Biochemist: The target is BrnT, the ribonuclease toxin of a bacterial type II toxin-antitoxin system: MKNPRLSSSINLKSDRLLEIRAKSEGEPRFLLIGMISEKHWSAVVTYREERIRLISVRRSRKKEVDIYES

The starting antibody Fv, with VH and VL each numbered sequentially, is: VH: QVQLQESGPGLVKPSETLSLTCTVSGYSSSSDYYWGWIRQPPGKGLEWIGSISYSGTTYYNPSLKTRVTISVDTSKNQFSLKLSSVTAADTAVYYCARAKGMYLENGTVFIGWIDIWGQGTMVTVSS VL: QSALTQPPSASGSPGQSVTISCTGTSSDVSDYDPVSWYQQHPGKAPKLMIYEDSNRASGVPDRFSGSKSGNTASLTVSGLQAEDEADYYCSSEGSGNTLVFGGGTKLTVL

The predicted pose of the binder on its target:
């Protein structure tokens, strides 16, 4: 995990969190993939001044699960 | 707000190349979007032809990929389709489309859903 | 990775509910592959109705709802109206960064 702020915020709910930067214009966006209660979840977030801004959350797509488990 | 318009010849002879252009107006830049082509033979279903990402990477339907080229001209806000060696089976309404996707810096790509469709243009392949 | 299977037709009377299915085949990863739904009236371009399994696109009436269970997605149209008579297509991402459409369902309002 590359971001200590994010690690602190999110590790309370997931055993392992994978963070991947997305190509985006303007504010950087990140795809987070984690596992909560044996289900994979994906979130798109941005960071502003040590806080996480959540753009979307959903069950992980197959490709995201594959990345997470690889 | 964003609109897509297909243009190109409505009649193409067998064995020649079908060539279409999609003009994007009201454009907003985002790496989340993919630009693509879908076709529909008369009375039949939708068939995805291919897409091009913001970075210029192309993805093609495996059944067509030996005959398909999709390209983008950013100076004109246009993207194009070329389908070579056409036959009567290529007669269809052709739609250009914008798809919402995601391109990750590790190279992973997600093609999501089509949020904007062009109006479609009929292309007939006939002698 | 393979086709999405839809019934070729569905029908209902005004005011009834109709559900159209969309079943994935070779992926067997139904809970993970988001499905979108498109409505197409004759002679017109398709229109996005549902994305990511259950989210309605802007301007789509809430009598249209989507769901997914196992490898089957469902589009339900409640309170059926004459204007709902159209072709409906499901779509999902296939292998190799491809987009796959189901074969389409012609919905008839009786």
């Amino acid at each position: 995990m590359k971001n200590p702020r994010l690690s602190s915020s999110i590790n309370l709910k997931s055993d392992r969190l994978l963070e991947i930067r997305a190509k985006s214009e303007g504010e950087p966006r990140f795809l987070l993939i984690g596992m909560i209660s044996e289900k994979h979840w994906s979130a798109v977030v941005t960071y502003r001044e040590e806080r996480i801004r959540l753009i979307s959350v959903r069950r992980s797509r197959k490709k995201e699960v594959d990345i997470y488990e690889s | 707000q964003v609109q897509l318009q297909e243009s190109g010849p409505g009649l193409v002879k067998p064995s020649e190349t079908l060539s279409l252009t999609c003009t994007v107006s009201g454009y907003s830049s985002s790496s989340d979007y993919y630009w693509g082509w879908i076709r529909q033979p008369p009375g039949k279903g939708l068939e995805w032809i291919g897409s091009i990402s913001y970075s210029g990477t192309t993805y093609y339907n495996p059944s067509l990929k030996t005959r398909v080229t999709i390209s983008v001209d950013t100076s004109k806000n246009q993207f194009s389709l070329k389908l070579s060696s056409v036959t009567a089976a290529d007669t269809a309404v052709y739609y250009c489309a914008r798809a919402k996707g995601m391109y990750l810096e590790n190279g992973t790509v997600f093609i999501g859903w089509i949020d904007i469709w062009g109006q479609g243009t009929m292309v007939t392949v006939s002698s | 990775q393979s086709a999405l299977t839809q019934p070729p037709s569905a029908s209902g009377s005004p005011g009834q509910s109709v559900t159209i299915s969309c079943t994935g085949t070779s992926s067997d990863v139904s809970d993970y592959d988001p499905v979108s739904w498109y409505q197409q009236h004759p002679g017109k371009a398709p229109k996005l109705m549902i994305y990511e399994d259950s989210n309605r696109a802007s301007g789509v009436p809430d009598r249209f709802s989507g769901s997914k269970s196992g490898n089957t997605a469902s589009l339900t149209v409640s309170g059926l109206q004459a204007e709902d008579e159209a072709d409906y297509y499901c779509s999902s991402e296939g292998s190799g960064n491809t987009l796959v459409f189901g074969g389409g369902t012609k919905l008839t309002v009786l």

Structural biologist: All structures and binding effects here are computed, and none has been measured.

Biochemist: Is it worth changing VH Leu104 to His and VH Phe110 to Met? In CDR-H3, the leucine rests on target Ile20, Ala22 and Leu31, and the phenylalanine on Leu31, Arg61, Lys63 and Glu64.

Structural biologist: Probably not; predicted binding falls sharply. No reliable pose emerges. Polar histidine may suit that hydrophobic patch poorly, but either mutation could be responsible.

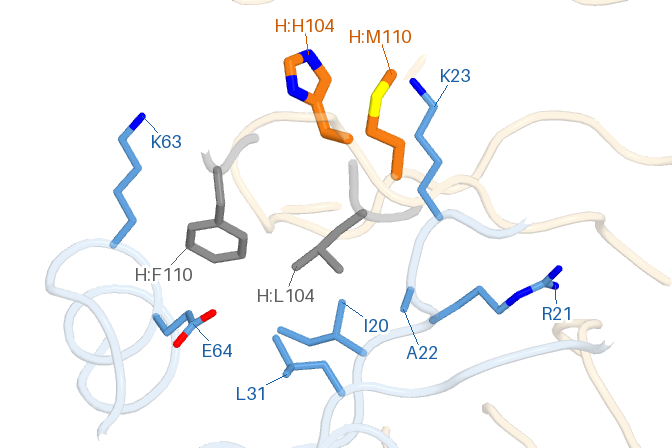
VH Leu104 to His and Phe110 to Met, with old side chains gray, new ones orange, and target residues including Ile20, Leu31 and Lys63 blue. The close-ups each come from a single predicted structure, whose polar contacts are dashed; the description keeps to bonds found in a majority of the models.

Biochemist: VH Thr108 touches target Ile67. Does Thr108 to Met improve binding?

Structural biologist: No, it is predicted to be roughly neutral. Methionine also reaches target Lys63, apparently to little benefit, so threonine stays.

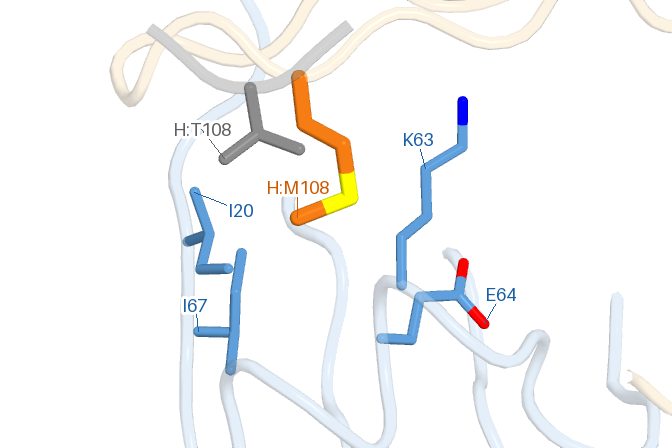
VH Thr108 to Met near target Lys63 and Ile67.

Biochemist: What should I expect from VH Ser31 to Ala with VH Leu104 to Ile? The serine hydrogen-bonds to the backbone of target Lys23 and Ser24, and the leucine covers the hydrophobic patch.

Structural biologist: Binding is expected to be impaired. The model cannot place this variant reliably. Losing the hydroxyl or altering the leucine's branching might each spoil the fit.

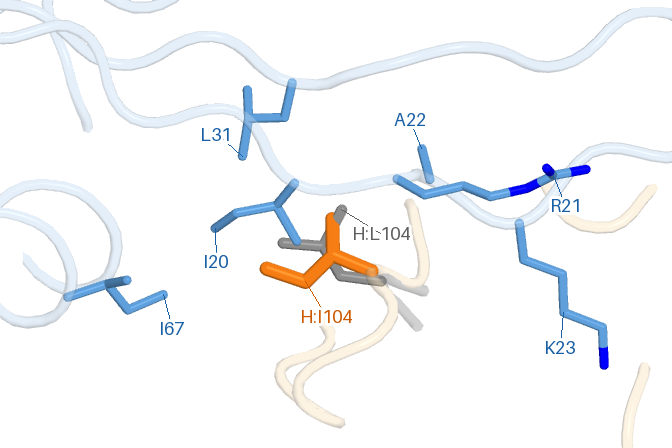
VH Leu104 to Ile near target Ile20, Ala22 and Leu31.

Biochemist: Does VH Phe110 to Ser alone improve the fit where the ring meets target Leu31, Arg61, Lys63 and Glu64?

Structural biologist: No, modelled binding worsens. The new contacts are uncertain, but serine is probably too short to cover that surface.

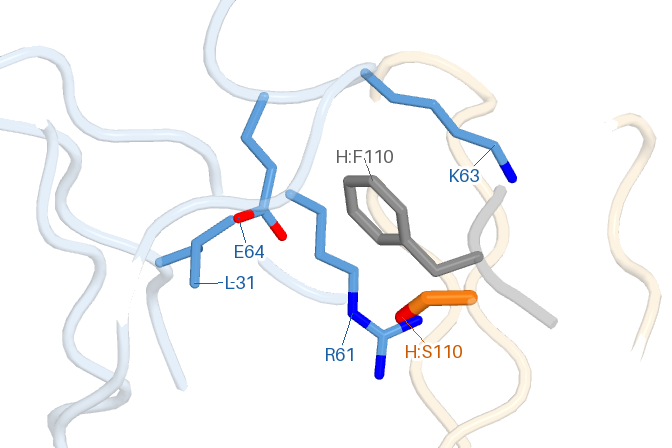
VH Phe110 to Ser near target Leu31, Arg61, Lys63 and Glu64.

Biochemist: VL Pro34, in CDR-L1, lies against target Arg61. Would Pro34 to Val be better or worse?

Structural biologist: Neither, by prediction. Valine touches target Arg58 as well as Arg61 and seems a comparable small nonpolar filler. Proline stays.

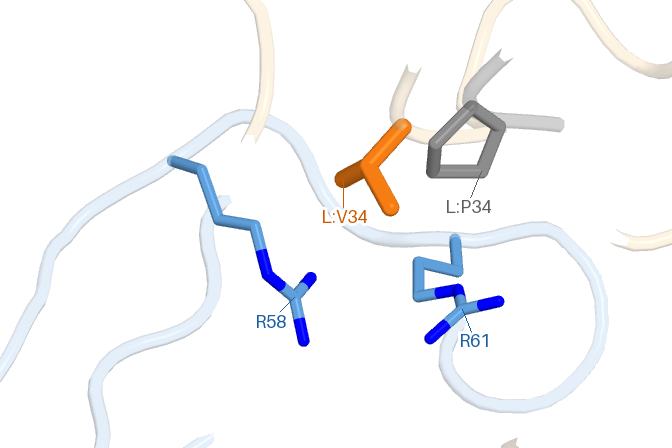
VL Pro34 to Val near target Arg58 and Arg61.

Biochemist: VL Tyr32 spans target Ser60, Arg61, Lys62 and Val65. Does Tyr32 to Glu weaken binding?

Structural biologist: No, computed binding is about the same. Glutamate touches only Arg61 and Lys62, where favorable charge may offset lost packing. It is not kept.

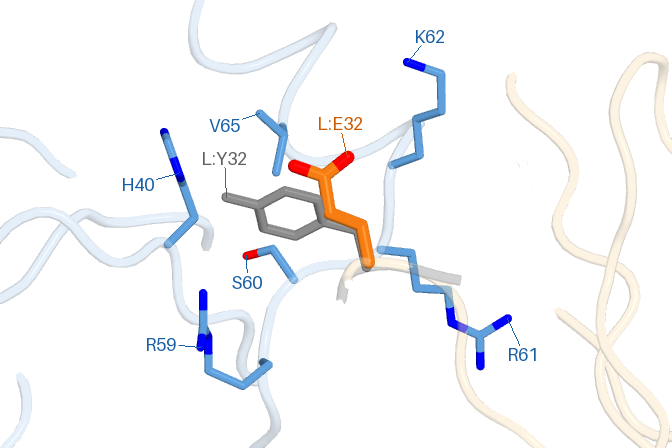
VL Tyr32 to Glu near target Ser60, Arg61, Lys62 and Val65.

Biochemist: Is VL Tyr32 to Asp, at that same site, worthwhile alongside VH Tyr103 to Phe? Tyr103 leans on target Lys23, and their backbones hydrogen-bond.

Structural biologist: Not for binding; no change is expected. Phenylalanine preserves those contacts, which evidently need no hydroxyl. Aspartate touches only target Arg61, and VH Phe110 leaves target Leu31. The starting sequence remains the best design so far.

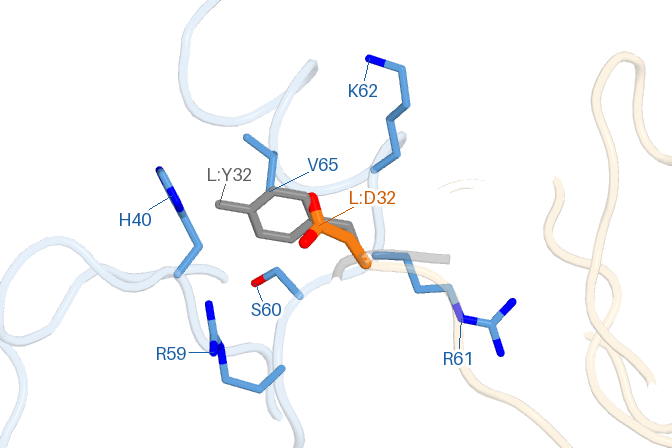
VL Tyr32 to Asp near target Ser60, Arg61 and Lys62.

Biochemist: Does VH Tyr103 to Phe, beside target Lys23, improve binding when paired with VL Ser30 to Gly? That serine has no consistent target contact.

Structural biologist: Yes, predicted binding improves, and both mutations carry forward. Phe103 holds Lys23 as before, and Gly30 finds no steady partner. VH Phe110 loses target Leu31, while VL Tyr32 loosens from target Ser60 and Val65. These contacts do not explain the gain.

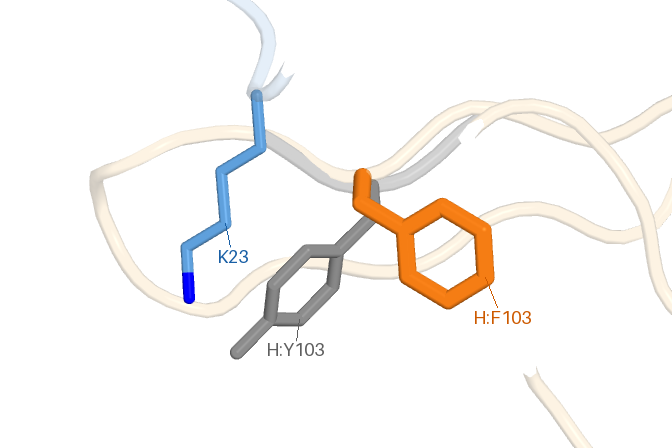
VH Tyr103 to Phe beside target Lys23.

Biochemist: VL Asp33 just grazes target Arg61 and Lys62. How does Asp33 to Val compare with the best design so far?

Structural biologist: Binding is expected to suffer. Valine only brushes Lys62. Although VL Tyr32 and Glu52 gain contacts, removing a negative charge beside this basic stretch probably costs more.

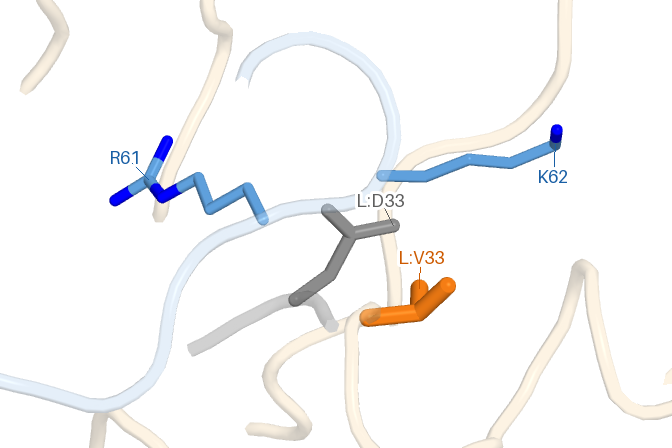
VL Asp33 to Val near target Arg61 and Lys62.

Biochemist: Do VH Glu105 to Gln and VL Tyr32 to Arg improve complementarity? Glu105 meets target Arg21 through packing, a backbone hydrogen bond and a salt bridge, while Tyr32 now skims target Ser60 and Arg61.

Structural biologist: No, modelled binding worsens. Glutamine keeps all but the salt bridge. Arginine settles against Ser60 and Arg61 but brings its charge near target Arg59. Either electrostatic change could hurt.

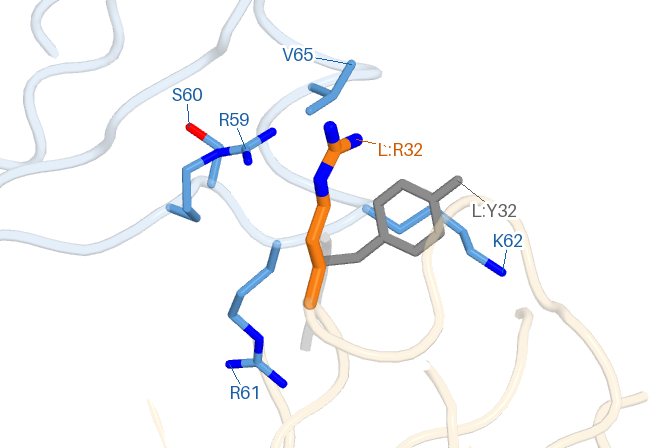
VL Tyr32 to Arg near target Arg59, Ser60 and Arg61.

Biochemist: Would VH Asp32 to Leu with VL Pro34 to Thr be better or worse? The aspartate, in CDR-H1, forms a salt bridge with target Arg29, and the proline now touches target Arg58 and Arg61.

Structural biologist: Better, by prediction, so both are kept. Leucine lies along the target's Lys23, Ser24 and Glu25 loop. Threonine touches Arg61, and VL Asp33 gains packing and a salt bridge there. Together these may outweigh the lost Arg29 pairing, though neither mutation is isolated.

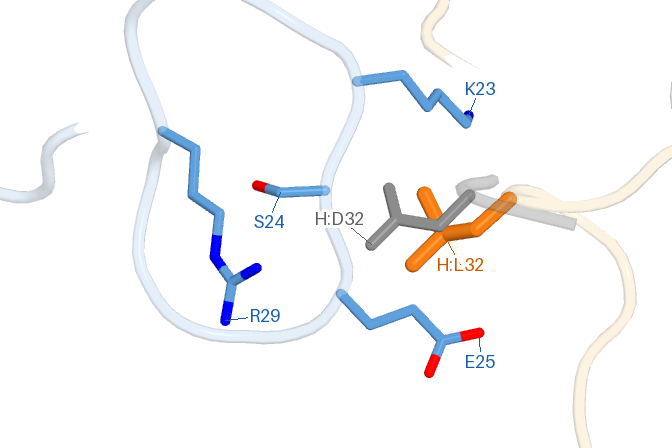
VH Asp32 to Leu near target Lys23, Ser24, Glu25 and Arg29.

Biochemist: VL Asp31 makes no lasting contact with the target. Does Asp31 to Asn weaken binding?

Structural biologist: Yes, it is predicted to be far weaker, with no dependable pose. Direct contacts offer no explanation. The charge might attract the basic target surface from a distance or support CDR-L1's shape.

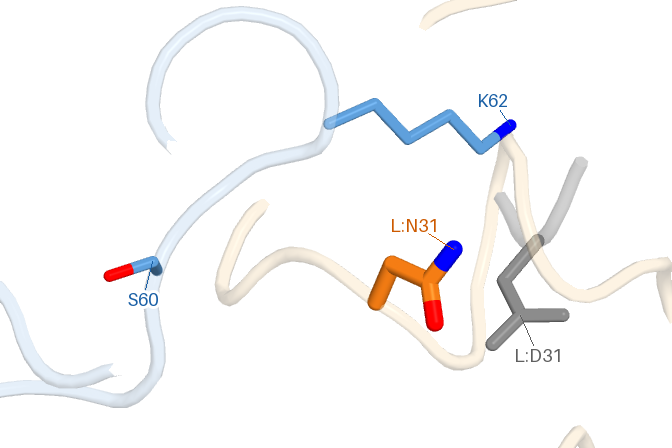
VL Asp31 to Asn, overlaid on the earlier design's pose, near target Ser60 and Lys62.

Biochemist: Is VH Val109 to Tyr with VL Gly30 to Glu worth making? The valine's backbone hydrogen-bonds to target Lys63, and the glycine has no regular partner.

Structural biologist: Probably not; a large loss is predicted. The backbone bond survives and Glu30 remains unengaged. VL Tyr32 gains contact with target Arg61, but VL Asp33 loses its packing and salt bridge there, which may contribute.

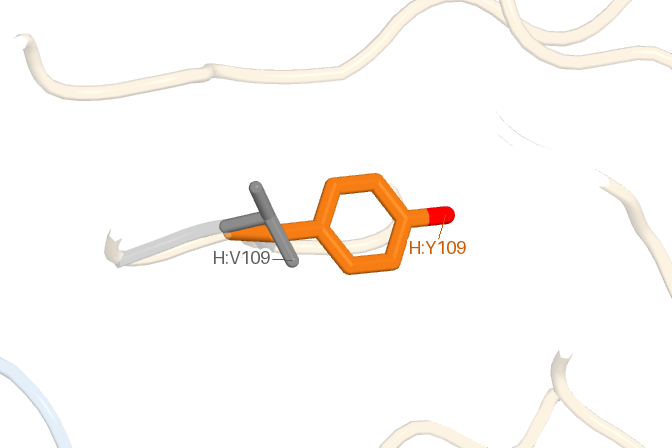
VH Val109 to Tyr, with no target residue near enough to show.

Biochemist: Do VH Tyr54 to Lys and VL Asn97 to Glu improve binding? The tyrosine rests on target Lys23, and the asparagine hydrogen-bonds to target Lys63.

Structural biologist: No, computed binding is much worse. Glu97 forms a salt bridge with Lys63 and VL Tyr32 gains contacts, but Lys54 disengages and VL Asp33 loses packing against target Arg61. Replacing a ring with positive charge near Lys23 could be costly, though the effects cannot be separated.

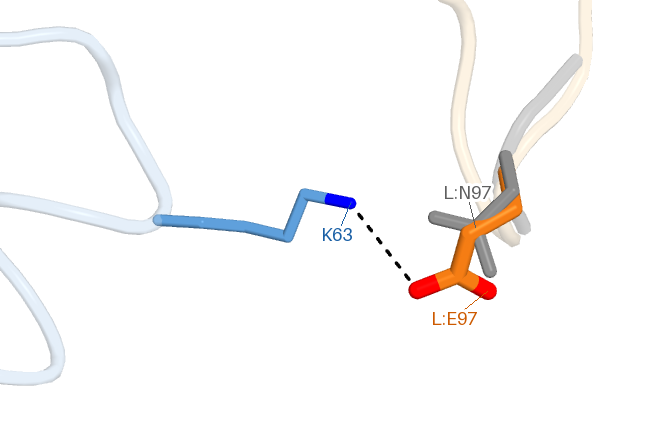
VL Asn97 to Glu beside target Lys63.

Biochemist: What is expected of VH Phe110 to Glu with VH Ile111 to Trp? Phe110 now touches target Arg61, Lys63 and Glu64, and Ile111's backbone hydrogen-bonds to Arg61.

Structural biologist: Predicted binding is comparable, so neither is kept. Glutamate still reaches Arg61 and Glu64, despite sharing the latter's charge, and tryptophan retains the backbone bond. A long side chain may partly replace the ring, or tryptophan may compensate.

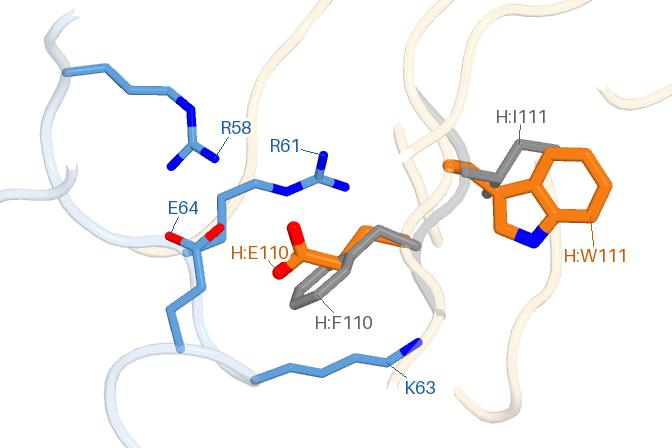
VH Phe110 to Glu and Ile111 to Trp near target Arg58, Arg61, Lys63 and Glu64.

Biochemist: Does VH Ile111 to Lys improve complementarity at that backbone link to target Arg61?

Structural biologist: No, modelled binding worsens greatly. The link persists, while VL Thr34 gains target Arg58 and VH Leu32 loses target Glu25. Added positive charge is plausibly unwelcome near this arginine-rich surface.

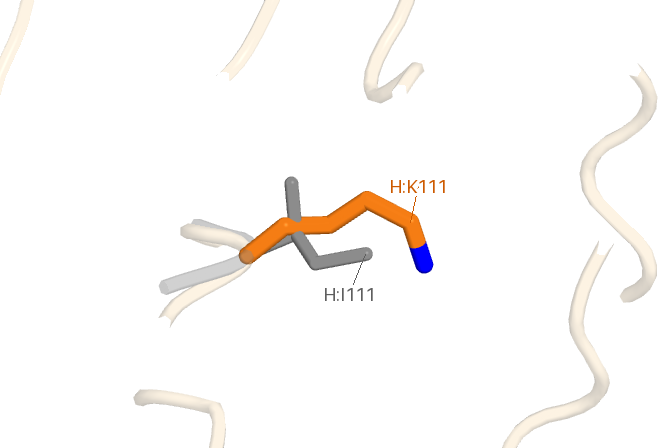
VH Ile111 to Lys, with no target residue close enough to appear.

Biochemist: VH Asn106 sits against target Ile20. Would Asn106 to Asp be better or worse?

Structural biologist: Far worse, by prediction. The pose shifts, aspartate only grazes target Ile20 and Ile67, and VH Leu32 and VL Asp33 lose some packing. A charge probably gives up water reluctantly beside those isoleucines.

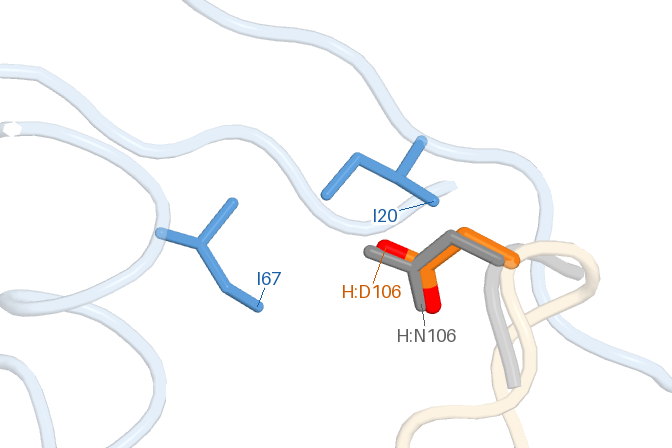
VH Asn106 to Asp near target Ile20 and Ile67.

Biochemist: VH Gly112 has no stable target contact. Does Gly112 to Asp make a weaker binder?

Structural biologist: No, a stronger one is predicted, and the mutation is kept. Aspartate forms a salt bridge with target Arg61, the likely source of the gain. VL Tyr32 also packs against that arginine in place of VL Asp33, which retains its salt bridge.

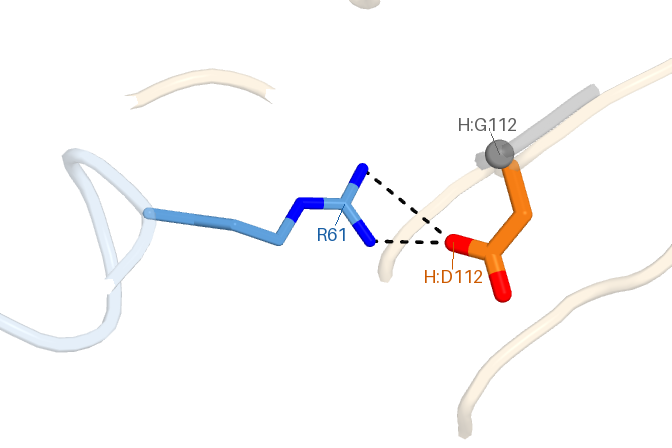
VH Gly112 to Asp beside target Arg61.

Biochemist: Which design is best overall?

Structural biologist: The one combining VH Asp32 to Leu, Tyr103 to Phe and Gly112 to Asp with VL Ser30 to Gly and Pro34 to Thr. Its interface is confidently modelled, and its predicted binding is far better than at the start: VH: QVQLQESGPGLVKPSETLSLTCTVSGYSSSSLYYWGWIRQPPGKGLEWIGSISYSGTTYYNPSLKTRVTISVDTSKNQFSLKLSSVTAADTAVYYCARAKGMFLENGTVFIDWIDIWGQGTMVTVSS VL: QSALTQPPSASGSPGQSVTISCTGTSSDVGDYDTVSWYQQHPGKAPKLMIYEDSNRASGVPDRFSGSKSGNTASLTVSGLQAEDEADYYCSSEGSGNTLVFGGGTKLTVL

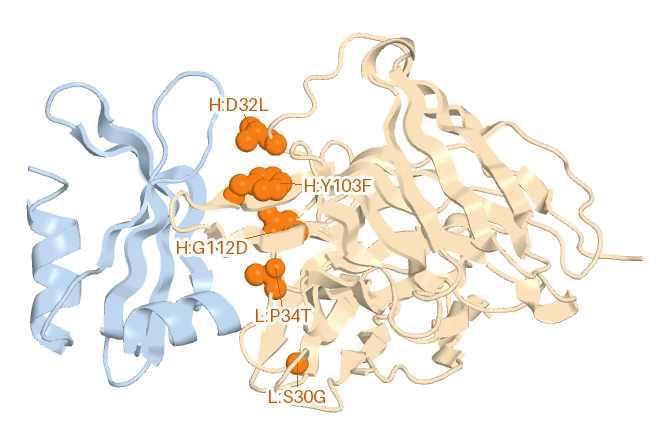
The final complex, with the target pale blue, the binder pale orange and side chains changed from the start as orange spheres.

Biochemist: What does this target want from a binder?

Structural biologist: The predictions favor acidic side chains facing its basic residues: VH Asp112, VL Asp33 and VL Glu93 around target Arg61, VL Glu52 at target Arg58, and VH Glu105 at target Arg21. CDR-H3 supplies backbone hydrogen bonds through VH residues 103, 105, 109 and 111.

They also favor uncharged packing elsewhere, with VH Leu104 and Asn106 on the patch around target Ile20, and VH Leu32, Tyr54 and Phe103 around target Lys23, although much of that evidence comes from paired mutations. VH position 110 appears to need more reach than serine offers.

They argue against adding positive charge near the basic surface, placing an acid beside target Ile20, or neutralizing VL Asp31 or Asp33, even where an aspartate makes little direct contact.